Engineer: What surface does this minibinder cover on its target, a putative quinol monooxygenase from Simiduia?

The target sequence is MSATRINRFVAKAGQADALKLFLTELIPYITASPGCESCELLQQESQKTEFFIVEKWHDKAAHQASVAGFPKDKIQSAMALLAEAPQGNYYQRC

The 74-residue starting binder is FDFLKDFIEDFVEELRRGEVTREAVKDIFFIAPSMSYDELEEFLRLIKEEVDPDGEITKEVIERLKEILEERRR

Modelled complex:
């Protein structure tokens, strides 16, 4: 069953460009993952520190496998850029 | 993508091995106030289940998480 994953990120003040760079580099990894149908990085028009990644997956298992394969040392360095805990949820098409 | 889950699991493993740094504690508690109640409860549960509570850093982390959870109950 198809799954949409929407993830929200908020950078610390002065770190928006650094977070944007990191998230931009993440897109090829997500897009190349087996079962990824699409992946978009979005930045809020006014609040430049706020970002979303919208991912479309063939199923939840494909998303979970991509998450499990991601290098954890990169996750730790990205966490230092965040003002808030990253948030993510699954959504379904209506 | 699920950054928070992976970060928490890695942090707990480092606590278990006695390898967590003061910088890592600082990073996690910078974002902890923005975590949901359920996320904080799960974080605390995982520490209590997997880490020996006798470590000085482990005790500090547990106490600070409990304080945040208590504030959220009000």
């Amino acid at each position: 069953m198809s799954a949409t994953r929407i993830n929200r990120f908020v950078a610390k003040a002065g770190q928006a460009d650094a977070l944007k760079l990191f998230l931009t580099e993440l897109i090829p990894y997500i897009t190349a993952s087996p079962g990824c149908e699409s992946c978009e990085l979005l930045q809020q028009e006014s609040q430049k520190t706020e970002f979303f990644i919208v991912e479309k997956w063939h199923d939840k298992a494909a998303h979970q496998a991509s998450v499990a394969g991601f290098p954890k040392d990169k996750i730790q360095s990205a966490m230092a850029l965040l003002a808030e805990a990253p948030q993510g949820n699954y959504y379904q098409r209506c | 993508f699920d950054f928070l889950k992976d970060f928490i699991e890695d942090f707990v493993e480092e606590l278990r091995r006695g390898e967590v740094t003061r910088e890592a504690v600082k990073d996690i508690f910078f974002i902890a106030p923005s975590m949901s109640y359920d996320e904080l409860e799960e974080f605390l549960r995982l520490i209590k289940e997997e880490v020996d509570p006798d470590g000085e850093i482990t005790k500090e982390v547990i106490e600070r998480l409990k304080e945040i959870l208590e504030e959220r109950r009000r």

Analyst: It covers a largely hydrophobic patch of helices, strands and loops. Binder F1 rests against target L26, I30 and F70, while its backbone hydrogen-bonds to target R5, N7, E55 and H63. The binder's first helix lies along target I75, and its second meets the loop around target A85. All structures and effects on binding here are computed from modelled interfaces, not measured.

Engineer: What do D2G, F3Y and F7W do to the binder?

Analyst: They are predicted to weaken binding. Originally, binder D2 forms a salt bridge with target R5, while the binder's F3 and F7 both touch target I75. The variant cannot be placed reliably. Lost charge or bulkier rings could be responsible, and the start remains the running best.

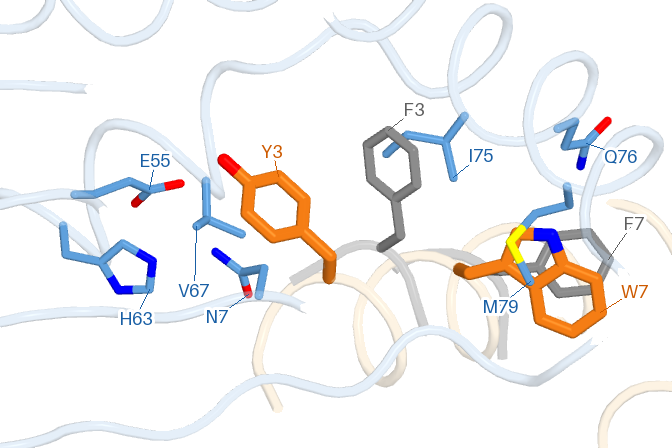
F3Y and F7W on the earlier pose near target I75 and M79, with old side chains gray, new ones orange and target residues blue. Dashes in these pictures mark polar contacts in a single prediction; some don't hold up in repeat predictions, and the text doesn't count them.

Engineer: How about F7D with S34T?

Analyst: Predicted affinity is lower. Binder F7 lies against target I75, Q76 and M79, and binder S34 hydrogen-bonds to the backbone of target A85. No dependable pose emerges after the changes. A carboxylate probably suits that greasy patch poorly, though threonine may contribute.

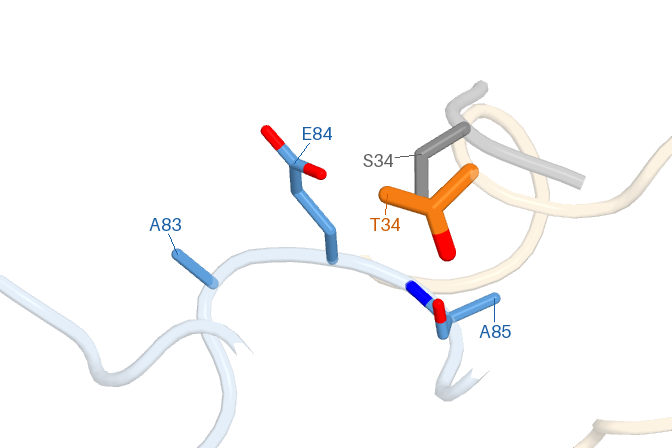
S34T overlaid on the earlier pose beside target A83, E84 and A85.

Engineer: And M35F alone?

Analyst: Computed binding goes down. The methionine, in a binder loop, touches target A85. A rigid ring may fit less easily there, but the variant's placement is too uncertain to tell.

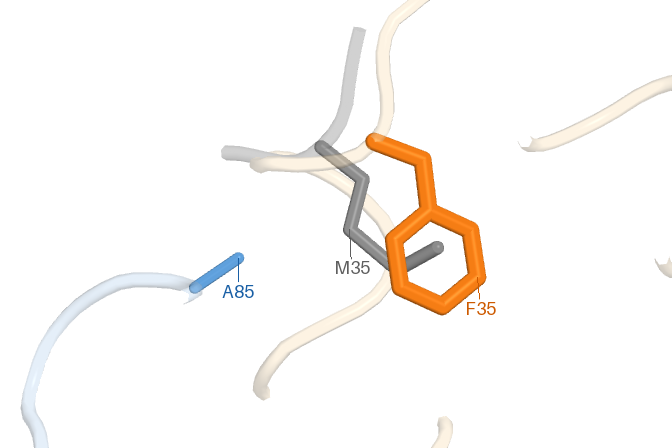
M35F overlaid on the earlier pose beside target A85.

Engineer: What about D6S and D10E in the first helix?

Analyst: Predicted affinity is about the same, so neither is kept. Serine retains the contact with target I75 and adds target K72, which the longer glutamate also reaches. The binder's second helix loses contact with target K12 and E84, perhaps offsetting those gains.

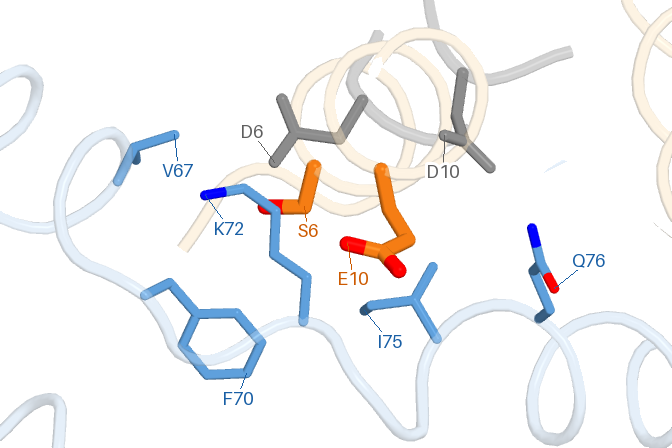
D6S and D10E near target K72, I75 and Q76.

Engineer: What does D6L do?

Analyst: It is predicted to strengthen binding and joins the running best. Where aspartate touches only target I75, leucine also reaches V67, F70 and K72. A nonpolar side chain probably suits this mostly hydrophobic surface better than aspartate or serine.

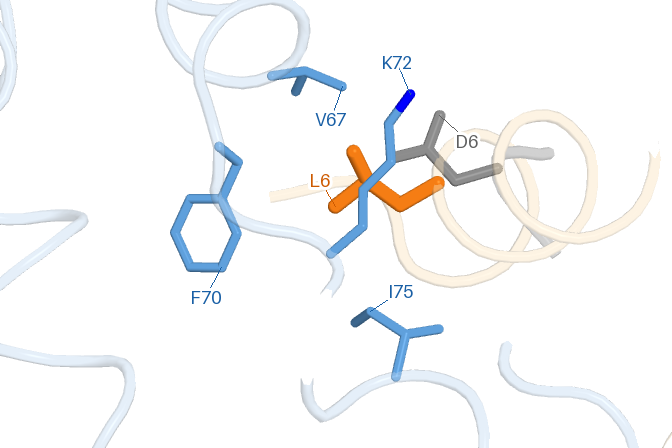
D6L beside target V67, F70, K72 and I75.

Engineer: What happens with E9K and E13A on top of that?

Analyst: Predicted affinity falls. Binder E9 forms a salt bridge with target K72, whereas lysine hydrogen-bonds to the backbone of target A68. Binder L6 also loses target K72. Binder position 13 has no lasting contact either way, so the charge reversal is the likelier cause.

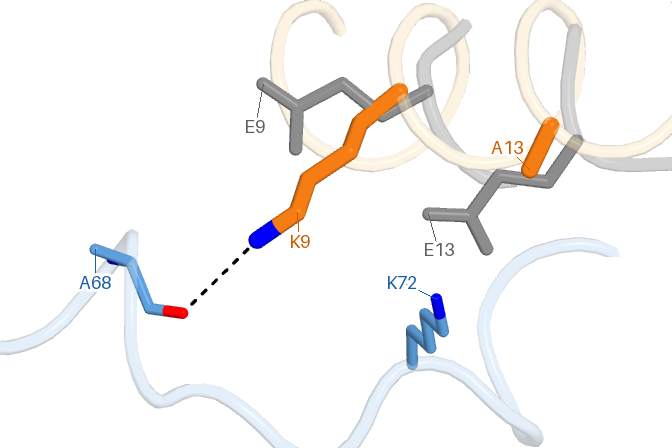
E9K and E13A with target A68 and K72.

Engineer: And F3L with I31L?

Analyst: This is a far better predicted binder, and both changes are carried forward. Binder L3 keeps target F9, F22, I75 and P86 but gives up A78, M79 and L82, while binder F7 gains target A78, L82 and P86. In the second helix, binder position 31 trades target M79 for L82 and E84, retaining A85. The hydrophobic side chains may settle together better, though neither change can be credited alone.

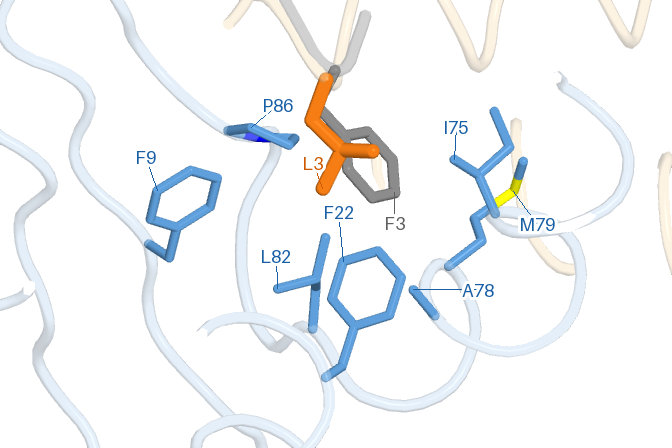
F3L among target F9, F22, I75 and P86.

Engineer: How do F1K and L31M fare?

Analyst: Computed binding drops sharply, with no trustworthy pose. In the running best, binder F1 combines ring packing with backbone hydrogen bonds, and binder L31 sits against the target's L82 loop. Lysine plausibly makes a poor substitute on the ring's nonpolar surface, but this trial does not separate the changes.

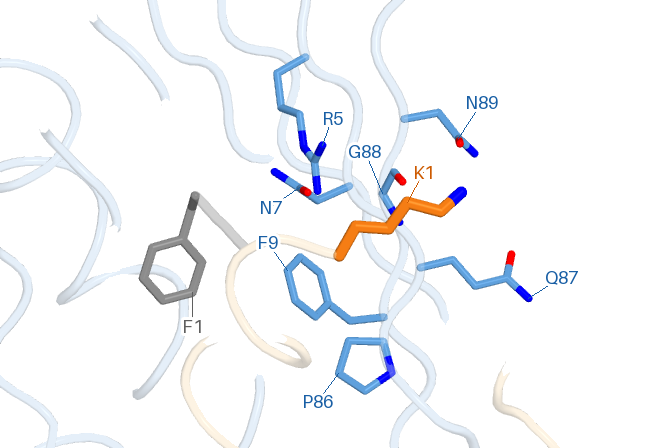
F1K overlaid on the earlier pose, with target R5, N7, F9 and P86.

Engineer: What about D2T?

Analyst: Predicted affinity is much lower. The aspartate, in the binder's opening loop, pairs with target R5 and touches V67. Threonine's contacts are uncertain, but a neutral side chain cannot form that salt bridge, which suggests the charge matters.

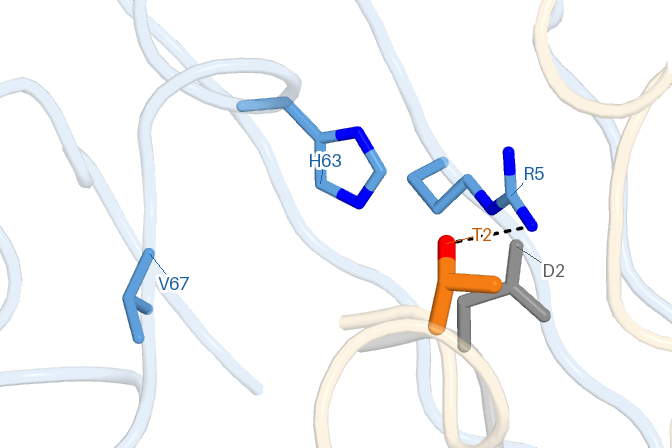
D2T near target R5, H63 and V67.

Engineer: And D10E by itself?

Analyst: Computed binding is essentially unchanged, so the binder keeps D10. Both acids rest against target K72, and the extra length appears to offer little.

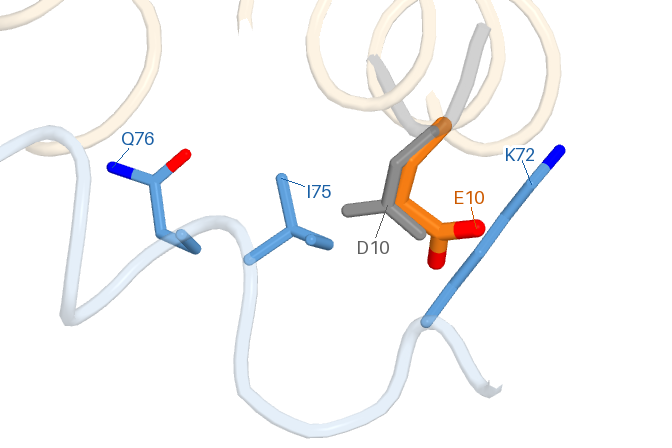
D10E near target K72, I75 and Q76.

Engineer: What comes of L46K, in the third helix?

Analyst: It is predicted to weaken binding greatly. Neither residue makes sustained contact with the target, yet binder L3 loses target F22 and binder L4 loses target P86. The new charge may disturb the binder's own packing and so shift its first helix.

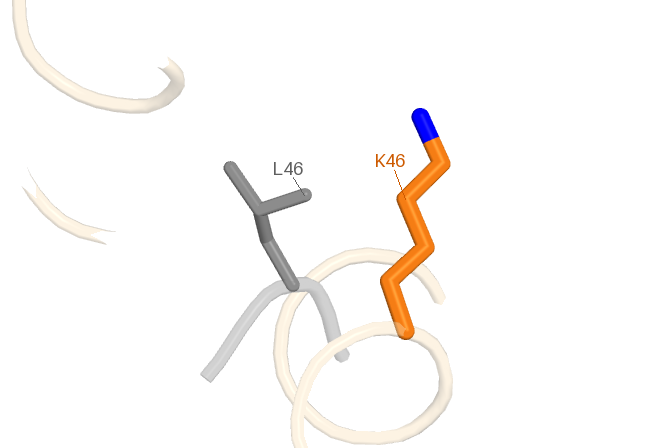
L46K, with no target residue close enough to draw.

Engineer: How does F1N do?

Analyst: Predicted affinity falls steeply, and the variant has no reliable placement. Asparagine has the same backbone groups for hydrogen bonding but lacks the ring that meets target L26, I30 and F70. That packing probably holds the binder's terminus in position, consistent with the F1K trial.

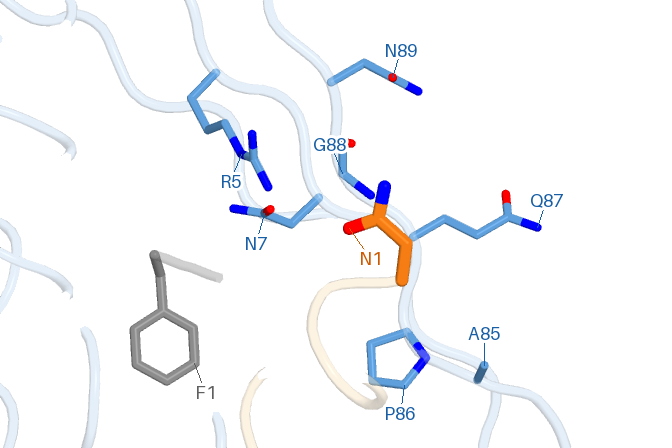
F1N overlaid on the earlier pose, with target R5, N7 and P86.

Engineer: What about F7V with S34L?

Analyst: The result is a much poorer predicted binder. Binder F7 spans target I75, A78, M79, L82 and P86, while valine reaches only M79. Binder L34 touches target A85 but lacks serine's hydrogen bond to its backbone. Either loss could matter.

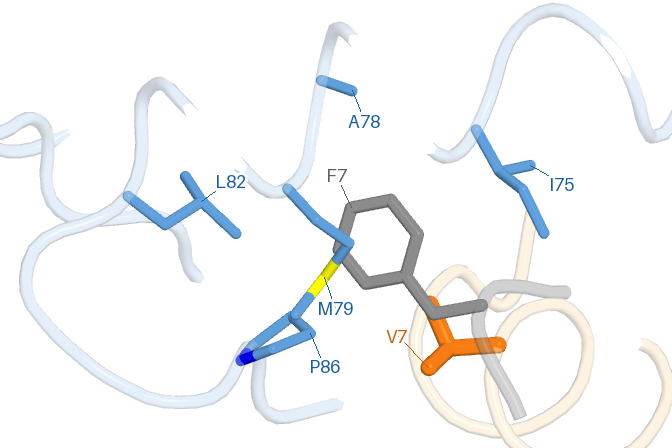
F7V with target I75, A78, M79, L82 and P86.

Engineer: And L4Y, F7K and E9D together?

Analyst: Computed binding goes down a long way. Tyrosine loses leucine's hold on target A85 and P86, and lysine exchanges the ring's broad packing for a hydrogen bond to target Q76. Aspartate, perhaps too short, loses the salt bridge to target K72. Their separate costs are unknown.

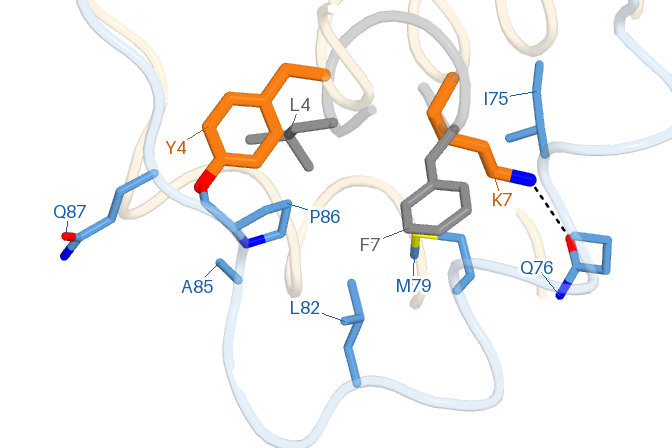
F7K and L4Y near target Q76, M79, A85 and P86.

Engineer: What if E9D comes with L4Q and F30N?

Analyst: Predicted affinity is far lower. Glutamine only grazes target P86, and aspartate again misses target K72. Binder F30 lies against target K12 and A83, where asparagine makes no stable contact. All these changes thin the interface, so any could contribute.

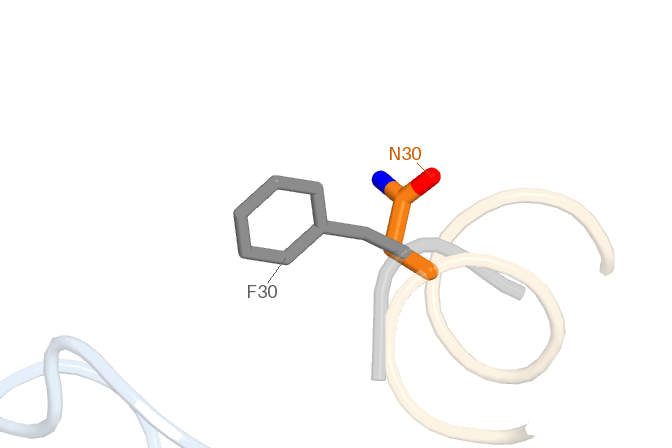
F30N, with the old binder overlaid on the new pose and no target residue close enough to draw.

Engineer: How about F29L, L69I and L3M?

Analyst: Predicted affinity rises, and all three enter the running best. Methionine keeps leucine's contacts with target F9, F22, I75 and P86 and adds A78, so its flexible chain may fill the pocket better. Binder positions 29 and 69 stay off the interface, but indirect effects from them cannot be excluded.

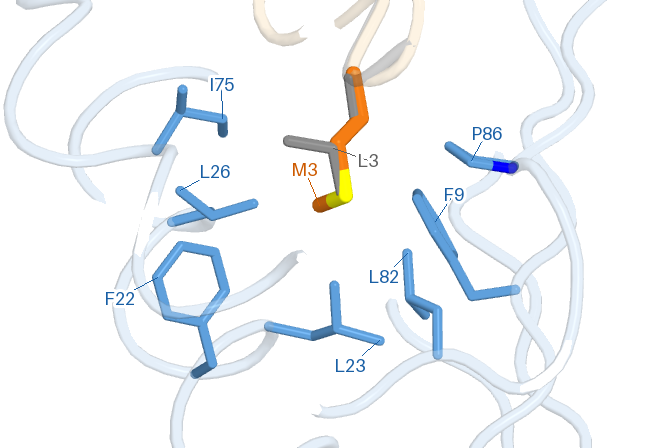
L3M among target F9, F22, I75 and P86.

Engineer: What does I47A do?

Analyst: It makes a far poorer predicted binder. This third-helix position has no persistent target contact before or after, so direct contacts do not explain it. Binder L4 loses target A85 and P86, possibly because the smaller side chain loosens the supporting fold.

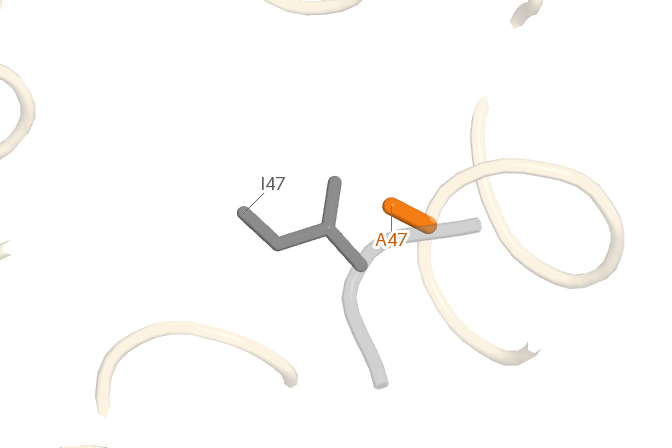
I47A, with no target residue close enough to draw.

Engineer: And D10G, F11L and F30H?

Analyst: They are predicted to weaken binding substantially. Glycine scarcely reaches target K72, and histidine only brushes target K12, L82 and A83, where phenylalanine sits against K12 and A83. Binder position 11 remains off the interface. Reduced packing or a helix destabilized by glycine could be responsible.

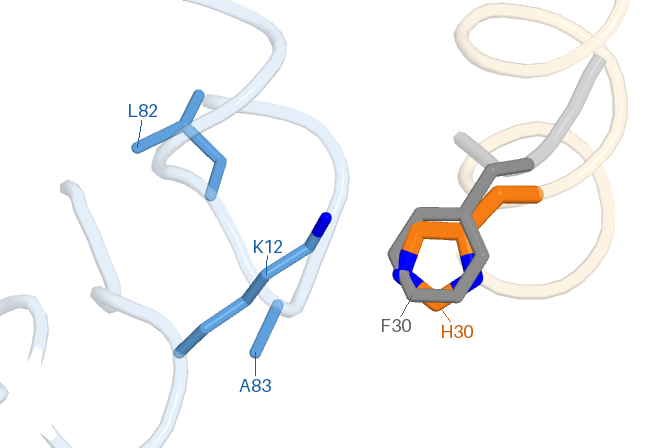
F30H beside target K12, L82 and A83.

Engineer: What about F30H with A24E and E63A?

Analyst: Computed binding falls markedly. Binder E24 rests against target Q76, which alanine hardly reaches, and binder position 63 has no steady contact either way. Histidine again only skims target K12 and A83. That pattern points to a role for binder F30, although no trial changes it alone.

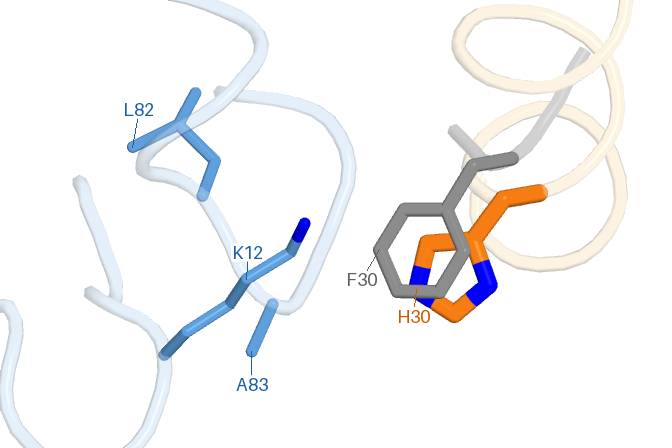
F30H with target K12, L82 and A83.

Engineer: Which design is best overall?

Analyst: The one carrying F3M, D6L, F29L, I31L and L69I relative to the start. Its predicted affinity is far higher, and its interface is modelled with confidence.

Its sequence is FDMLKLFIEDFVEELRRGEVTREAVKDILFLAPSMSYDELEEFLRLIKEEVDPDGEITKEVIERLKEIIEERRR

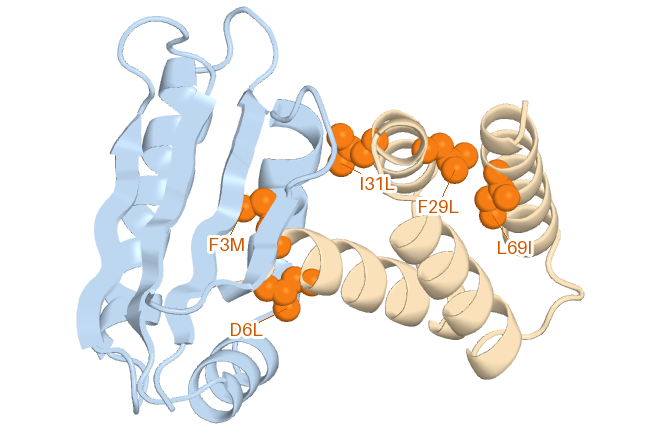
The final complex, with the target pale blue, the binder pale orange and side chains that differ from the start as orange spheres.

Engineer: What does this target want from a binder?

Analyst: The predictions favor a phenylalanine at binder position 1, against target L26, I30 and F70, followed by an aspartate paired with target R5. Along the first helix they favor a hydrophobic face: methionine or leucine at 3, leucine at 4 and 6, and phenylalanine at 7, covering the target around F22, I75, M79 and P86. Glutamate at binder position 9 reaches target K72, while either acid serves at binder position 10.

On the second helix, binder F30, L31 and S34 supply packing and a hydrogen bond to the target's loops. The evidence for these, as for binder positions 3, 4, 7 and 9, comes from combined changes. The predictions disfavor polar replacements for the interface phenylalanines, loss of either salt bridge, phenylalanine at binder position 35, and charging binder L46 or shrinking binder I47, which probably support the fold behind the interface.